The target is a DUF1934 domain-containing protein from Oscillospiraceae: MKEKWIMKLKSIQYEDDEESETLLDTEAEYFIDDNGERVISYEETEATGMEGSETEIHIAPDGTISIIRTGFFQTHLIMKVGKKYFCNYETPFGEFTVGVSARWIHNHLTDDGGTLSMRYLADANTTLLSDSEVSVEIRRISSPDDNETD

We start from this 91-residue minibinder: QKELMKKIRKRYLRPNADELEEFAKALGIDLDIDNEEEVYDFVRGVLRGYIDYNEENEEEDDEDSKKKKIIFKYAQKILKKMFRYMTKNGV

A model of the two together, with the target as the first chain:
């Protein structure tokens, strides 16, 4: 039987002396793939402005985080503390190469769920585009323990 | 795609229409702000100039260099606003 999970995501974008917060609570898939990476998979909603997109968060055994969005825009964000990755962002006006630098990553995910959070900067051509903090909580959706019957 | 483009135009480009018109005038361009295709082509060209500027930083042609610096400055504003909208979920 395939278990159901709920994800609570909080995204904060910092700008000088203010911040912008986005919250998403949604059903998700949570599993380990064939490469040993832990995966959180979910559909975006209107809460994030990207309704209709699918997002996967991959956590590699070495701590590298990959975030893959498909749908209207395709994005593959990669981060690891201590290394800058260059990611391609699709926009209505073309594609831009964006540098992503993780300030910290806190991974407390287990087979029973948990939390994942990260703080990172995105820049292009010496311009700071965003300073973001993302926090994810993943937990099993509780149901009566009747799965052992029958 | 056209629905997301329409949303971006409405939320981020149209509120900055006066700024776009002044920017176009500074480049010697008479931009018809009510012509959506013309505005789209103008913004696309500005953002492309942003990308090209980084690759030509070492070369100095006074007139072209000044023009590229102006394009770069306004492209930064547009790109930052657009990027933050597109990445509200952190991605």
């Amino acid at each position: 039987m395939k278990e159901k999970w709920i994800m609570k995501l909080k995204s904060i974008q910092y700008e000088d002396d203010e911040e912008s917060e986005t919250l998403l609570d949604t059903e998700a898939e949570y599993f380990i793939d064939d490469n040993g990476e832990r995966v959180i998979s979910y559909e975006e909603t209107e809460a994030t402005g990207m309704e209709g997109s699918e997002t996967e968060i991959h956590i590699a055994p070495d701590g590298t985080i990959s975030i893959i969005r498909t749908g209207f825009f395709q994005t593959h964000l990669i981060m690891k503390v201590g290394k800058k990755y260059f990611c391609n962002y699709e926009t209505p006006f073309g594609e831009f190469t964006v540098g992503v630098s993780a300030r910290w990553i806190h991974n407390h995910l287990t087979d029973d769920g948990g939390t994942l959070s990260m703080r990172y900067l995105a820049d292009a051509n010496t311009t700071l585009l965003s300073d973001s903090e993302v926090s994810v909580e993943i937990r099993r959706i509780s149901s009566p323990d009747d799965n052992e019957t029958d | 795609q056209k629905e997301l483009m329409k949303k971006i135009r409405k939320r981020y480009l149209r509120p900055n229409a006066d700024e776009l018109e002044e920017f176009a005038k500074a480049l010697g361009i008479d931009l018809d702000i009510d012509n959506e295709e013309e505005v789209y082509d103008f913004v696309r060209g500005v953002l492309r100039g942003y990308i090209d500027y980084n690759e030509e930083n070492e070369e100095e042609d006074d007139e072209d260099s000044k023009k590229k610096k102006i394009i770069f400055k306004y492209a930064q504003k547009i790109l930052k606003k657009m990027f933050r909208y597109m990445t509200k979920n952190g991605v």

Every structure and binding effect here is computed, not measured, so take each as a prediction.

Our first candidate is M86D. The binder's methionine rests against target F73 and T91. The model suggests that this replacement leaves affinity far higher than before, making it the baseline. Aspartate keeps a backbone hydrogen bond to target R69 and adds a hydrogen bond to target Y89, so a short polar side chain probably suits this spot.

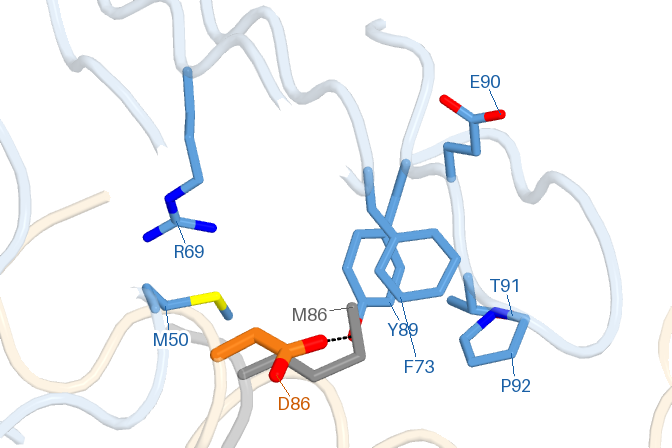
M86D near target R69 and Y89, with the old side chain gray, the new one orange and target residues blue. Only one of the repeated predictions is pictured each time, with dashes for its possible hydrogen bonds; a bond that most other predictions lack is treated as absent in the text.

Next comes F72H+M82N+D86V. Binder F72 grazes target N125, M82 lies against target T91 and F93, and D86 bonds to target Y89. With these replacements, predicted association deteriorates sharply. Valine finds nonpolar contacts but cannot make aspartate's hydrogen bond, and asparagine loses target T91. Either could contribute.

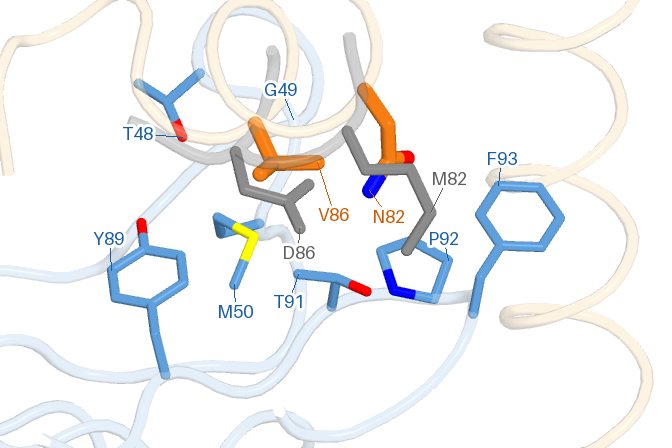
D86V and M82N near target Y89, T91 and F93.

In K25E+Y50W+M82L, K25 has no lasting target contact, Y50 touches target F96 and hydrogen-bonds to A124's backbone, and M82 meets target Y89, T91 and F93. Swap these in and we get a much weaker predicted binder. Tryptophan trades that bond for one to target N125, while leucine loses target Y89 and T91, perhaps fitting less well.

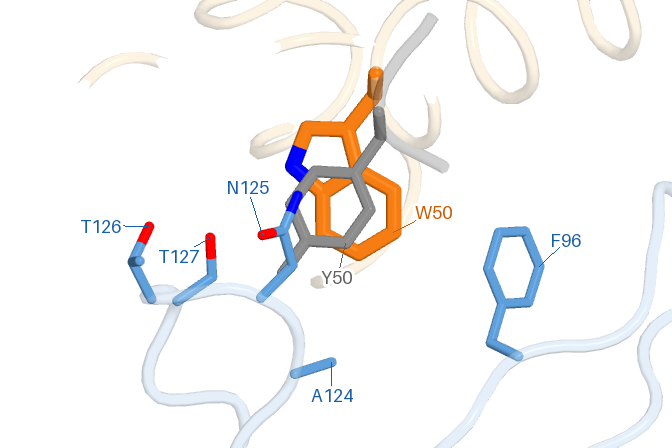
Y50W beside target F96, A124 and N125.

Now take L4E+E55A+G90E. Only G90 has steady contacts, through backbone hydrogen bonds to target S11 and Y120. Computed binding trails the baseline's by a wide margin. Both bonds vanish and the binder shifts, suggesting that a large, charged side chain is hard to accommodate at position 90.

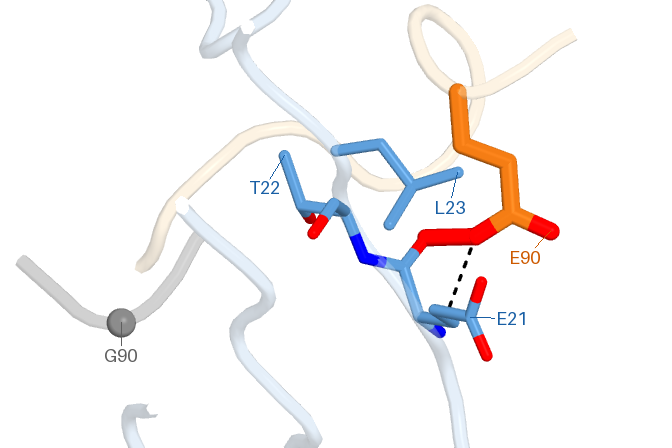
G90E near target T22, with the old binder laid onto the new pose.

R84N changes an arginine that contacts target Q13 and forms a salt bridge with target E15. The model suggests that this leaves affinity lower. Asparagine bonds to target L129 and S130 as the pose shifts, but this short, neutral side chain apparently cannot make up for the lost charge pair.

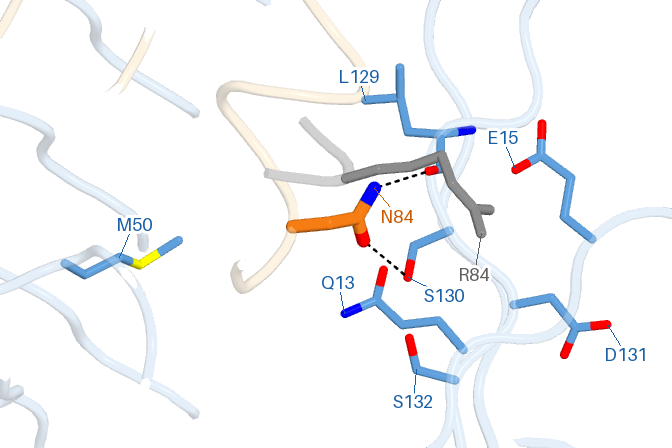
R84N among target Q13, E15, L129 and S130.

In Y12G+Y40F+E55Q, both tyrosines lean on target P92 and F93, while E55 has no steady partner. Here the modeled association seems to deteriorate. Glycine gives up Y12's packing and may loosen the first helix. Phenylalanine keeps target F93 but lacks the hydroxyl that bonded to P92's backbone.

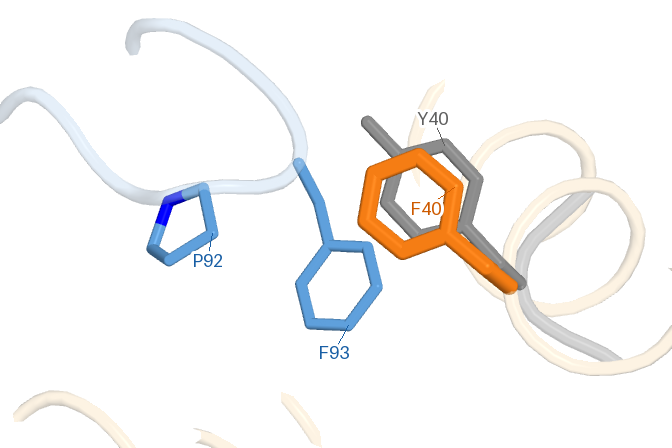
Y40F beside target P92 and F93.

F72L+L79R+F83L alters the fourth helix. Binder F72 skims the surface, while L79 and F83 nestle against a hydrophobic patch including target Y89 and L129. Swap these in and the binder is expected to end up far weaker. It cannot be placed reliably, so its contacts are unknown. Burying a charge while shrinking a neighboring side chain is a plausible cause.

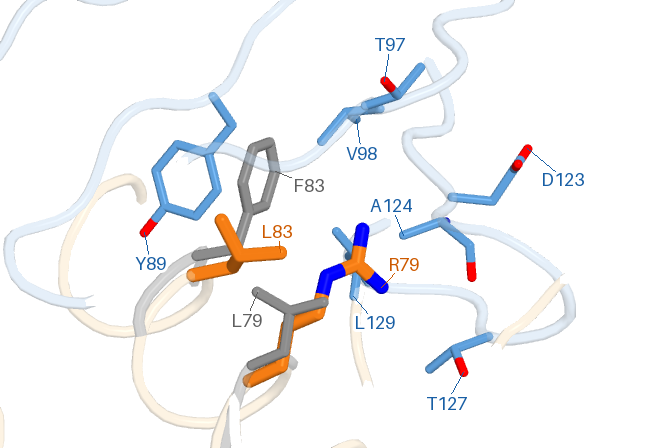
F83L and L79R near target Y89 and L129, with the variant laid onto the earlier pose.

Consider Q1S+Y40F+N89Y. Q1 has no stable contact, Y40 lies on target P92 and F93, and N89 touches target T48. Predicted binding surpasses that of the baseline, and all three replacements carry forward. The binder's new tyrosine spans target T22, L24 and T48 and bonds to A47's backbone, while F40 keeps its packing. The tyrosine's reach may explain the gain, though it is not tested alone.

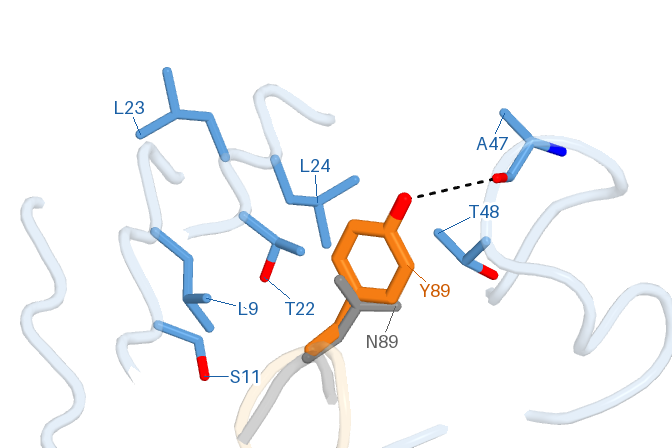
N89Y among target T22, L24, A47 and T48.

In L4Q+T87Q+G90S, L4 touches target F72, T87 hydrogen-bonds to target Q13, and G90 bonds to target S11 and Y120. The model puts affinity lower than before. Q4 keeps its contact, but Q87 and S90 only brush the target, and binder K88 loses its backbone bonds. The tail seems less well anchored.

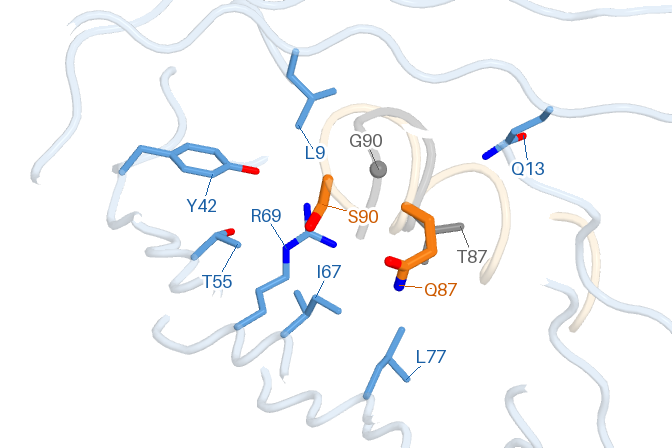
G90S and T87Q near target Q13, Y42 and R69.

Then we have N16M+Y50F+G90S. N16 has no regular partner, Y50 sits against target F96, A124 and N125, and G90 bonds to target S11 and Y120. With these, predicted association improves, and this becomes the baseline. Phenylalanine loses the hydrogen bond to target A124 but adds packing against T127, and the binder's first helix gains contacts with target G49, M50 and F73. These may outweigh the bonds lost at position 90, but no single replacement can take the credit.

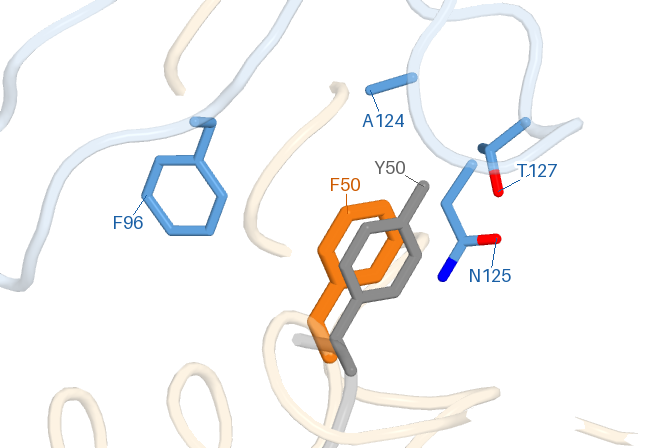
Y50F beside target F96, A124, N125 and T127.

In G49I+M82A+T87N, binder G49 makes no steady contact, M82 covers target T91 and F93, and T87 bonds to target Q13. Swap these in and the modeled binder ends up weaker. Asparagine bonds to target R69 and Y89 instead, but alanine loses contact, probably because it is too short.

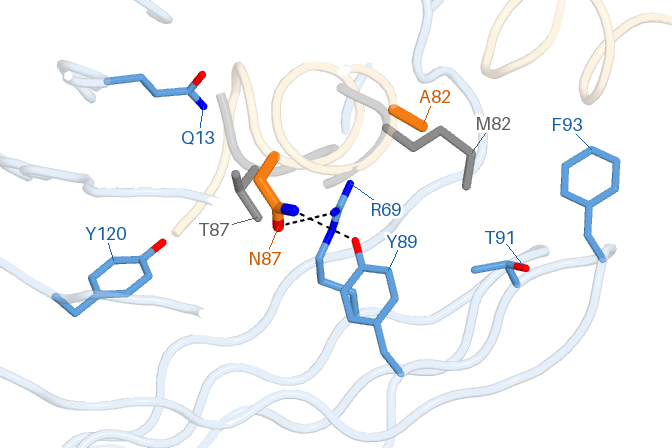
T87N and M82A near target Q13, R69, Y89 and F93.

What about F72A+K80V+V91K? Binder F72 touches target N125, K80 pairs with target E15, and V91 sits among target I57, I67, M118 and V134. Predicted binding falls short of the baseline's. The N125 contact and the salt bridge disappear, and K91 leaves the hydrophobic pocket, likely a poor home for its charge.

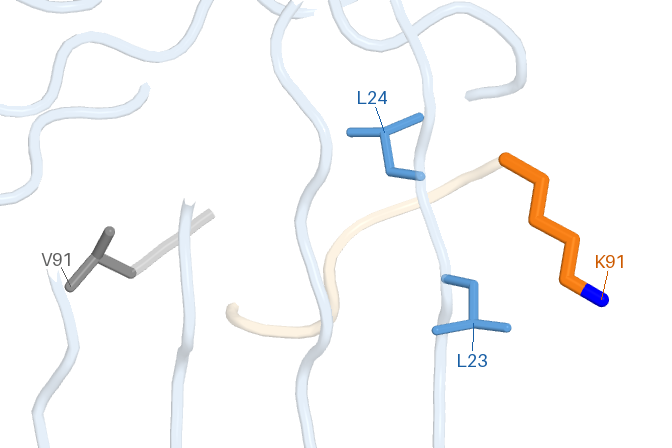
V91K near target L23 and L24, with the old binder laid onto the new pose.

M82L now comes alone, changing the methionine that lies across target T91 and F93. The model suggests that affinity drops. Leucine retains only F93, and the backbone bond to target Y89 goes too. Hydrophobicity alone seems insufficient, and methionine's long, flexible chain may be what fits.

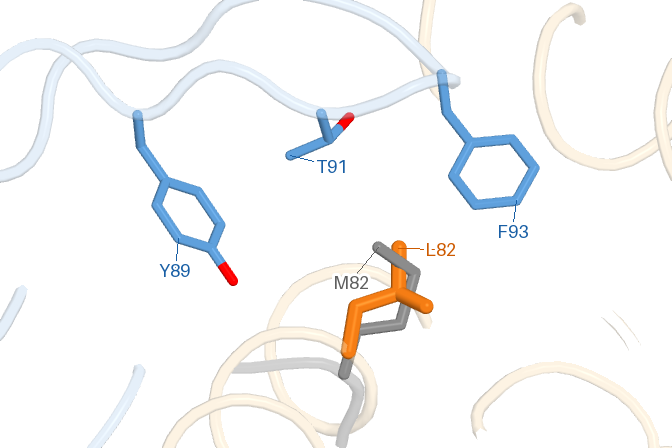
M82L beside target Y89, T91 and F93.

In L4Q+R84N+T87Q, L4 meets target F72 and F73, R84 pairs with target E15, and T87 bonds to target Q13. With these, computed association deteriorates greatly. N84 bonds to target L129 and Q87 to target Y120, apparently a poor exchange for the salt bridge, the Q13 bonds and leucine's packing.

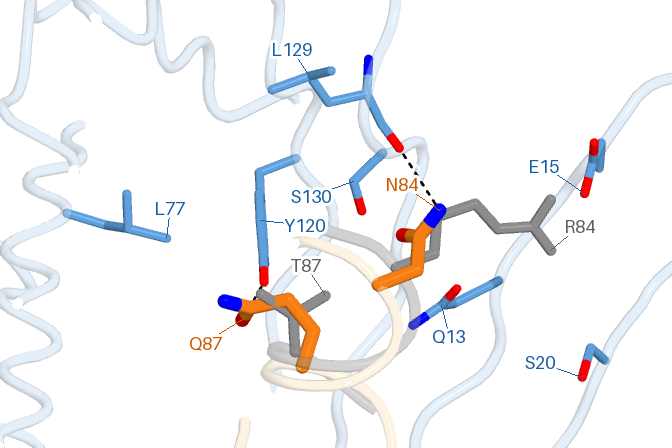
R84N and T87Q near target Q13, E15, Y120 and L129.

Turn to L13V+F50A+V91L. L13 touches target F93, F50 covers the patch around target F96, and V91 occupies the hydrophobic pocket. These swaps yield a weaker predicted binder. L91 keeps valine's partners, but V13 and A50 lose theirs, so the shortened side chains are the likelier cause.

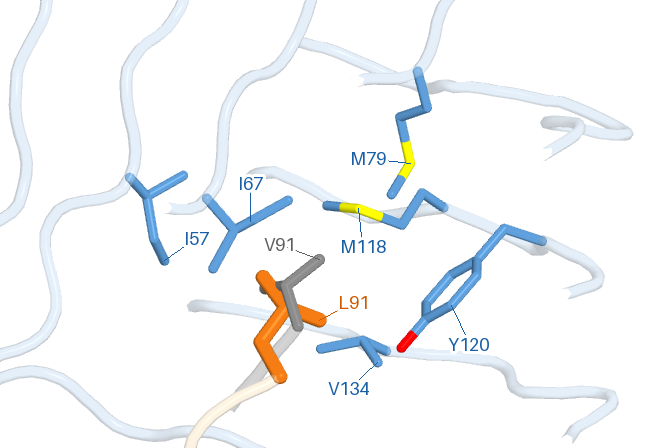
V91L among target I57, I67, M118 and V134.

In K10L+F83T+K88L, the lysines touch target G49 and T22 respectively, while F83 is surrounded by target L77, Y89, V98, A122, L129 and S130. Modeled binding lags far behind the baseline's. Threonine keeps only Y89 and L129, L10 loses contact, and L88 meets target V134 in a shifted pose. An underfilled site at position 83 probably contributes.

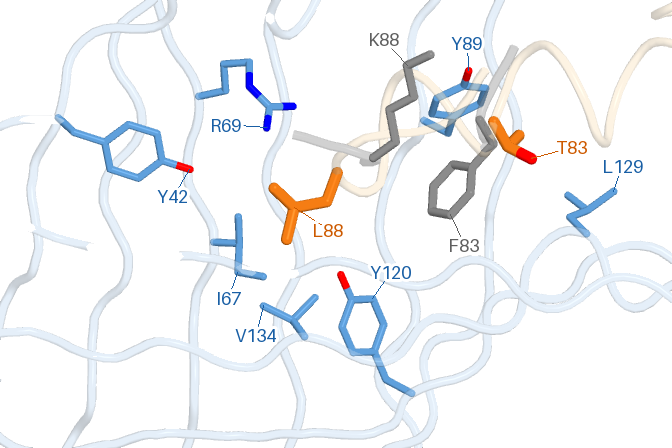
F83T and K88L near target Y89, L129 and V134.

F83W+D86E+V91I enlarges F83 and V91 in their hydrophobic sites, along with D86, which now engages target R69 and Y89. The model suggests that this leaves affinity lower. Tryptophan and isoleucine keep most of the packing, and glutamate keeps the salt bridge to R69. However, positions 83 and 86 both lose hydrogen bonds to target Y89, hinting that exact size matters.

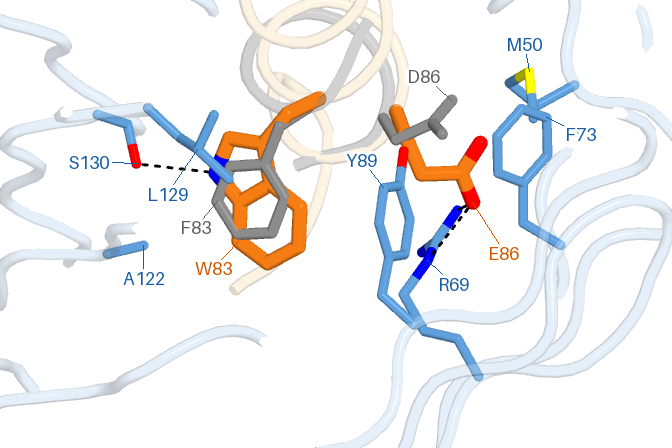
F83W and D86E near target R69, Y89 and S130.

The best design overall carries Q1S+N16M+Y40F+Y50F+M86D+N89Y+G90S and is predicted to bind far better than the start, with a confidently modeled interface: SKELMKKIRKRYLRPMADELEEFAKALGIDLDIDNEEEVFDFVRGVLRGFIDYNEENEEEDDEDSKKKKIIFKYAQKILKKMFRYDTKYSV

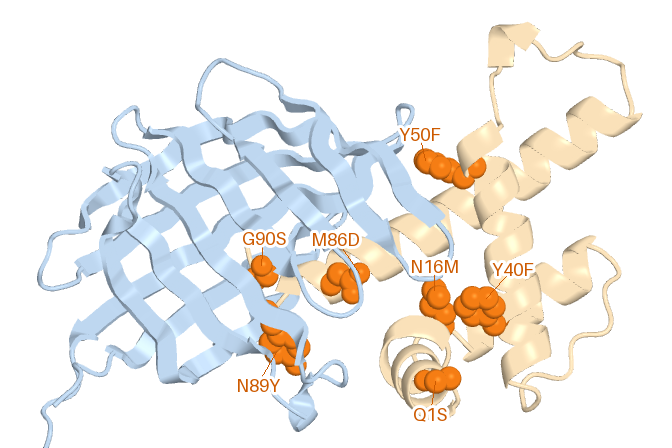
The final complex, with the target pale blue, the binder pale orange and side chains that differ from the start as orange spheres.

So what does this target want? Single replacements give the clearest evidence. The predictions favor aspartate at binder position 86, beside target R69 and Y89, arginine at 84, opposite target E15, and methionine at 82, across target T91 and F93.

Combined replacements point, less certainly, to binder L79 and F83 on the hydrophobic patch around target L129, Y12 and F40 against target P92 and F93, and F50 beside target F96. Toward the binder's tail, the predictions favor threonine at 87, tyrosine at 89, a small residue at 90 and an aliphatic one at 91. They disfavor charge at 79, 90 or 91, trimming the side chains that pack against the target, and enlarging 83 and 86 together.